A tryptophan sits among the leucines and tyrosines of a largely helical site on our target, a bacterial DUF3806 domain-containing protein. The binder is a 70-residue miniprotein that lays two helices across this surface. All structures and binding effects here are model predictions, and experiments might show something different.

Target sequence: MESAEDLVRLAETFASSISDLSGEHLDFSPASLAALDSLVDQWLHLAEVYAGAEALDLSAYALPTAAYAGEVFRRALGGEWYISEAPSAPPHLVLAGRFRLDVVQLVERFYRRASPPSLWDLYQAIERELERQPRPESDVDP

Starting binder: MSSSELREAMKRLIELKERLKELKEIIKESDDPEAREEYKRVYEEFKRLYEDVKEVFEEKLRAMSRMLRR

Predicted structure:
Amino acid sequence: MESAEDLVRLAETFASSISDLSGEHLDFSPASLAALDSLVDQWLHLAEVYAGAEALDLSAYALPTAAYAGEVFRRALGGEWYISEAPSAPPHLVLAGRFRLDVVQLVERFYRRASPPSLWDLYQAIERELERQPRPESDVDP
Amino acid sequence: MSSSELREAMKRLIELKERLKELKEIIKESDDPEAREEYKRVYEEFKRLYEDVKEVFEEKLRAMSRMLRR
């Protein structure tokens, strides 16, 4: 992954792919995170039924999912992607110039049903946290 | 597989899961041989459909993987 533009293209490809599966239009709105939450939950429950099946490895989807969810956050809340020069280091997102997210780690925790178990709930929590903090600088456009 | 067919497949998988759960309880309570035969049929349909849907996911993942290897 070489640039923020590459991440956005990945998010768009993920959105198209998952919209085909779910029937929900992943349109980069915050509300679409709830649709994604529901789909992942459904898939995990289906995988439990077929114990003899080789389950789809959701960790392989972690970066595409993180690209989508992070781009939703970036568009709605304001922010920038940061791409590490290290080849294996994950990207991170900085919202409103100061709230840093390791979005890949968050999605991996989400897939493992760790806290928080919902990308939509996470979005709402971040939104509330950013609203409590004043904007000290108005000279820079995002 | 079209996007509407894929969506219907996901709905069907959920229905089959609920049917398997129901049949498992019937078998546990009564050891009904007809319920055991129906369980086998429903499980085979679930397995086949699950594998079909999984293949679609894997195809899409391969496309995204080419983007990741840059």

At the outset, the binder's first helix runs from target D20 and L21 past W43 to V49. Its second helix returns from target Y50, across W43 and Y61, to L10 and T13. Every substitution is in the binder, and each candidate is compared with the baseline, the best design so far.

Applied to the baseline, F46N is predicted to strongly disfavor binding. The phenylalanine, on the second helix, rests against target L46, V49 and Y50, and with asparagine there is no reliable docked structure. A small polar amide is presumably a poor cover for so greasy a patch.

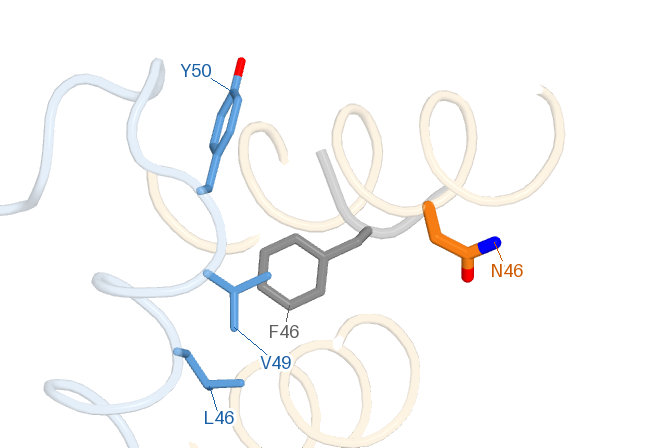
F46N overlaid on the earlier pose beside target L46, V49 and Y50, with the old side chain gray, the new one orange and target residues blue. In every panel, a dashed line is a polar contact in that particular model; only those that persist from model to model count as bonds in the text.

Here's my read on F46L with F57M: probably a large loss in affinity. Both remove second-helix rings, one from that same patch and the other from target L21, W43, L56 and Y61. The replacements are hydrophobic, yet the binder finds no convincing placement. I can't divide the blame from this pair alone.

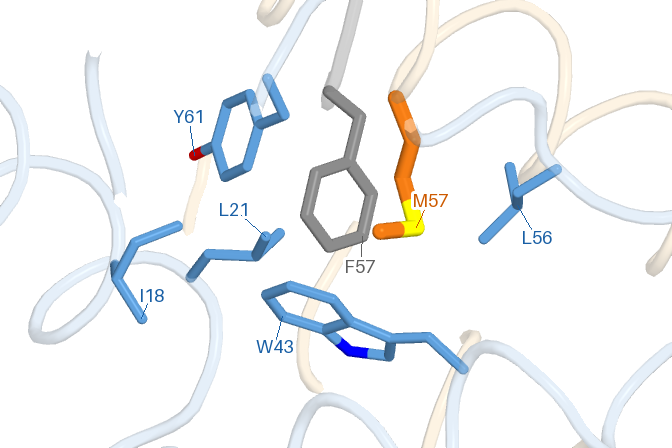
F57M with target I18, L21, W43, L56 and Y61.

As a result of Y50I, much of the predicted affinity is lost. The binder's tyrosine spans target W43, L46, A47 and Y50, whereas the isoleucine version has no dependable pose. A short, branched side chain probably can't match the ring's reach.

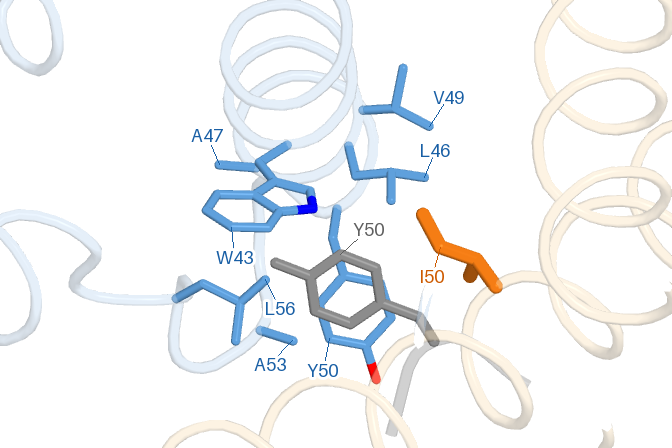
Y50I among target W43, L46, A47, Y50 and nearby residues.

Together, K47V and L61K weigh heavily against binding in the model. Binder K47 leans on target Y50, and binder L61 on target A60 and Y61. The new complex is too uncertain to inspect. Shortening the first side chain could cost packing, as could putting a charge on the second.

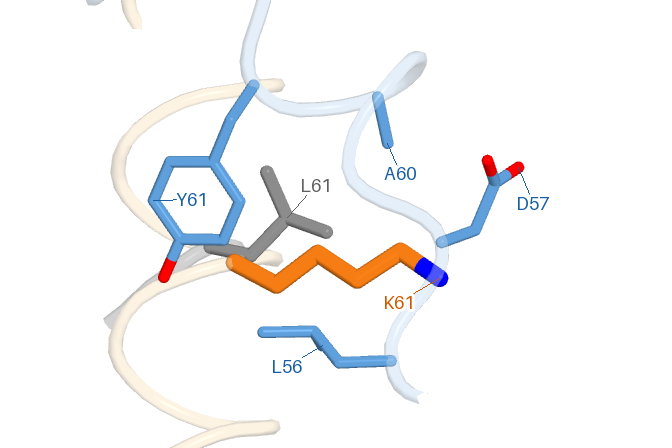
L61K overlaid on the earlier pose, near target L56, D57, A60 and Y61.

My read on F46I with K54E is a probable steep drop in affinity. Binder F46 again gives up its ring, while binder K54, which forms a salt bridge and a backbone hydrogen bond with target E54, reverses its charge. No trustworthy pose emerges. Lost packing and repulsion are both plausible, and the starting design remains the baseline.

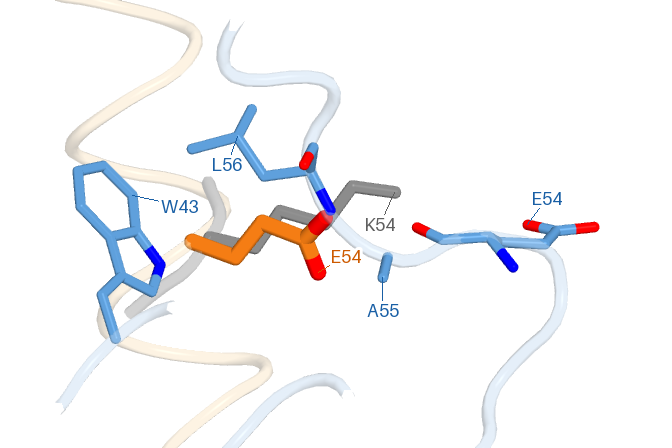
K54E with target W43, E54, A55 and L56.

With E51P, a great deal of predicted affinity is gained. The glutamate only grazes target Y50 and A53, and the proline only grazes target Y50, so local contacts don't explain it. Elsewhere, binder L20 and Y43 pick up target V49, while binder Y50 and V53 leave target W43. Proline inside a helix may bend it and reseat the interface, though that is conjecture. This becomes the baseline.

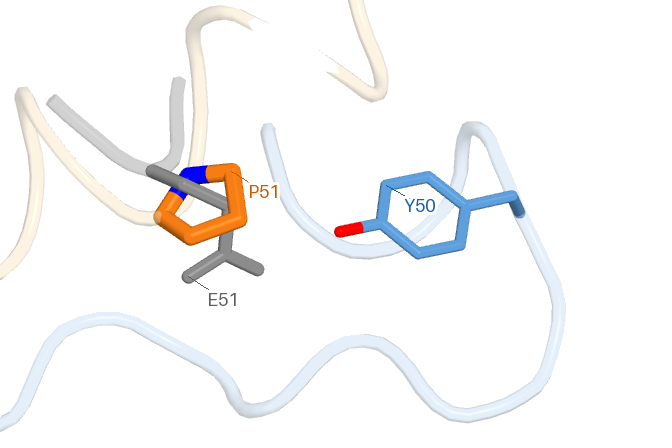
E51P beside target Y50, with the old binder overlaid on the new pose.

On the new baseline, S2N is expected to be binding-neutral. Neither serine nor asparagine makes lasting contact with the target from this N-terminal loop, and the serine stays.

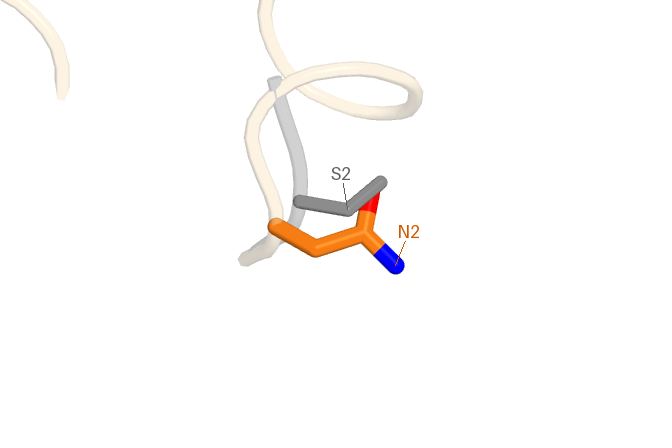
S2N, with no target residue near enough to draw.

For L68F, my read is probably no real difference in affinity. Near the end of the second helix, leucine touches target L10, and phenylalanine keeps that contact while adding target P64. The extra bulk seems to fit without paying off, so it isn't kept.

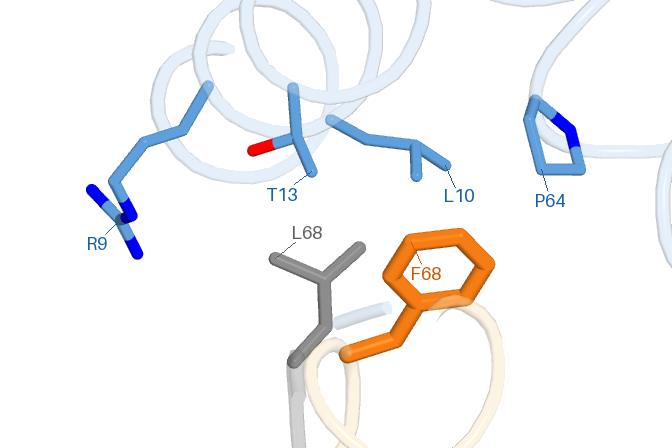
L68F with target R9, L10, T13 and P64.

Modelled affinity falls sharply as a result of Y50E. In this baseline the binder's tyrosine lies against target A47, Y50 and L56 and hydrogen-bonds to the backbone of target E54 and L56. Glutamate yields no credible complex. As with isoleucine, the ring is gone, and now a charge faces a mostly nonpolar surface.

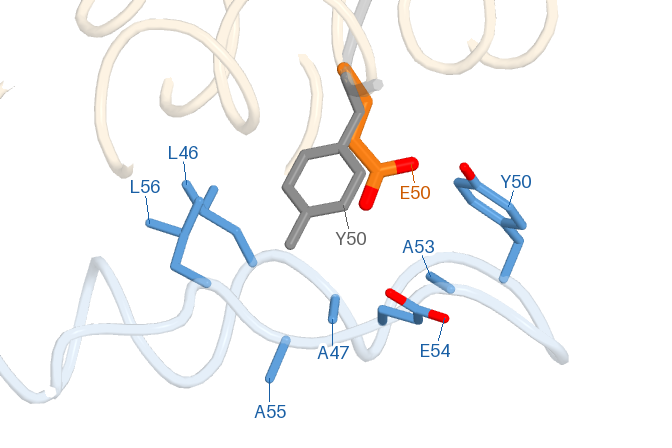
Y50E overlaid on the earlier pose, among target L46, A47, Y50, E54 and L56.

Applied together, M10Y and L68I favor binding in the prediction. On the first helix, methionine meets only target W43, whereas tyrosine also reaches target S22, L39 and L46. At binder position 68, isoleucine holds target L10 and adds target M1 and D6. Both broaden their footprint, so I can't credit either alone. The pair is carried forward.

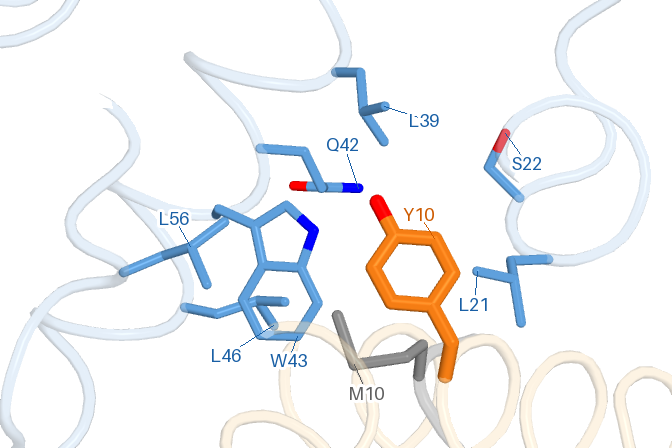
M10Y with target L21, S22, L39, Q42, W43 and L46.

I read Y50M with E58L as probably a major loss in affinity. Methionine keeps target L46 and Y50, but gives up the tyrosine's packing with target W43, A47 and A53 and its hydrogen bond to the target E54 backbone. Binder residue 58 shifts from target L56 to Y61. Given the earlier results at binder position 50, I suspect the missing ring, although E58L may contribute.

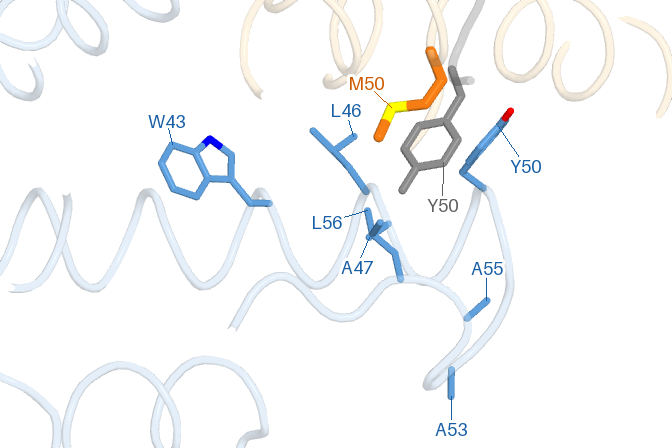
Y50M among target W43, L46, A47, Y50 and A53.

As a result of K17Y, F57M and R69L, predicted affinity is gained. Tyrosine meets the same target H45, L46 and V49 as the lysine did, with a ring that may suit them better. Methionine retains target L21 and W43, trading target I18 and L56 for Y61. In the C-terminal loop, arginine hardly reaches target M1, while leucine settles against target L63.

Elsewhere, binder Y10 gains hydrogen bonds to target Q42 and W43, and binder R7 a salt bridge to target D20. The credit can't be apportioned, and all three substitutions enter the baseline. Since F57M is tolerated here, F46L looks the likelier culprit in their earlier pairing, though the background differs.

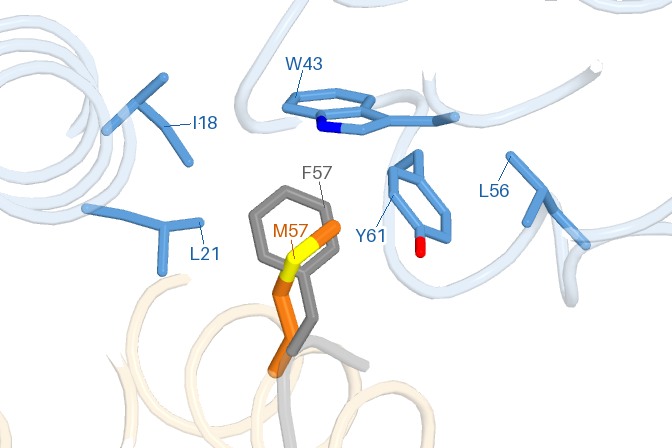
F57M with target I18, L21, W43, L56 and Y61.

Applied alone to this baseline, F46I is computed to disfavor binding severely. Phenylalanine packs against target L46, V49 and Y50, but isoleucine merely brushes the latter two. Hydrophobicity by itself seems insufficient. The patch apparently needs the ring's length and flat face, which fits the asparagine and leucine candidates too.

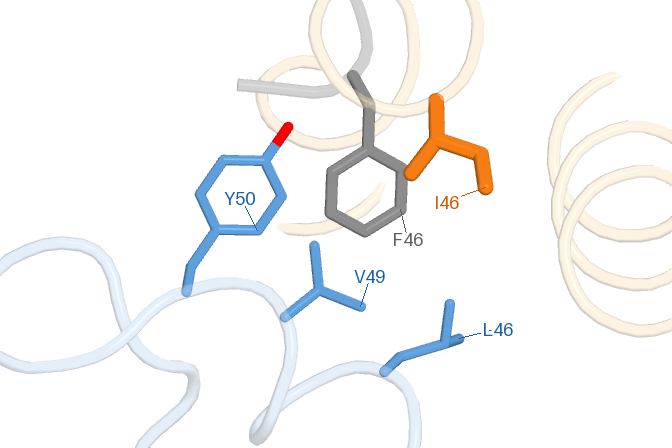
F46I with target L46, V49 and Y50.

Here's my read on I14L: probably no real change in affinity. Both isomers pack against target Q42 and L46 from the first helix, suggesting that branching matters little here. Isoleucine is retained.

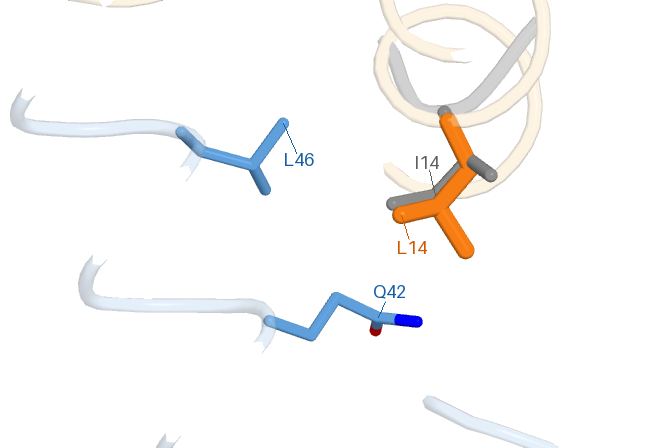
I14L with target Q42 and L46.

With S65V, predicted affinity is neither gained nor lost. The serine, late in the second helix, skims target L10, L63 and P64, and valine makes firmer contact with target P64. That small nonpolar addition apparently counts for little, and the baseline stands.

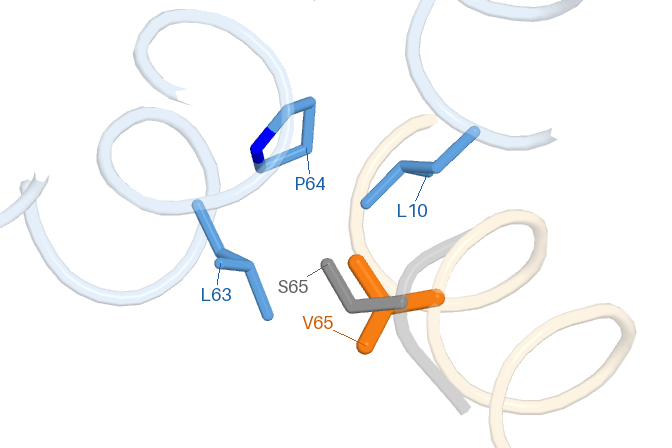
S65V with target L10, L63 and P64.

Applied to the baseline, S4E comes out binding-neutral in the model. Neither residue engages the target from the start of the first helix. Nearby binder R7 loses its salt bridge to target D20, which hints that this pairing is dispensable. The substitution isn't adopted.

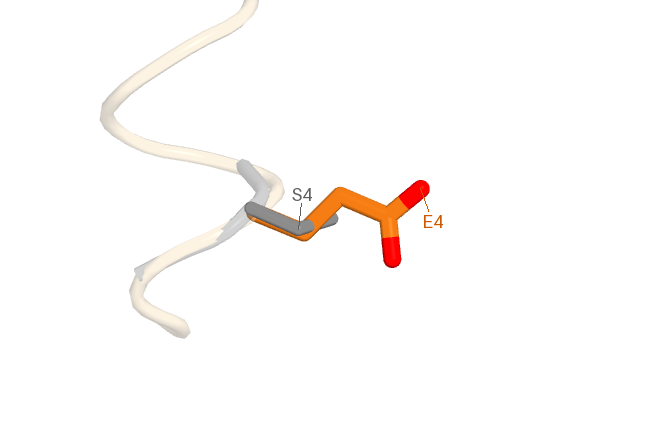
S4E, with no target residue close enough to show.

The best design overall carries M10Y, K17Y, E51P, F57M, L68I and R69L. It has a confidently modelled interface and is predicted to bind far better than the starting binder.

Final binder: MSSSELREAYKRLIELYERLKELKEIIKESDDPEAREEYKRVYEEFKRLYPDVKEVMEEKLRAMSRMILR

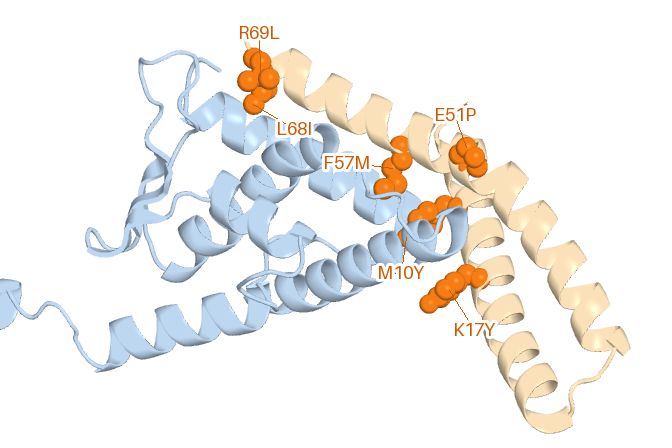
The whole final complex, with the target pale blue, the binder pale orange and side chains that differ from the start as orange spheres.

What the predictions favor most clearly is aromatic cover for the target helix running from W43 to Y50. That means phenylalanine at binder position 46, against target L46, V49 and Y50, and tyrosine at binder position 50, against target L46, A47 and Y50. They also favor proline at binder position 51, for reasons the contacts leave open.

On evidence from combined substitutions only, they favor tyrosines at binder position 10, by target Q42 and W43, and position 17, by target H45, L46 and V49. The same goes for nonpolar side chains at binder position 57, over target L21, W43 and Y61, and positions 68 and 69, toward target L10 and L63. Binder L61 and M64 extend the hydrophobic strip over target F14, and binder position 14 accepts either isoleucine or leucine.

Above all, avoid replacing the rings at binder positions 46 and 50, even with aliphatic residues. Be wary of K47V, L61K, K54E and E58L, each seen only in a pair with much weaker predicted binding. Expect little from polar swaps near the binder's N-terminus, or from simply adding bulk at its positions 65 and 68.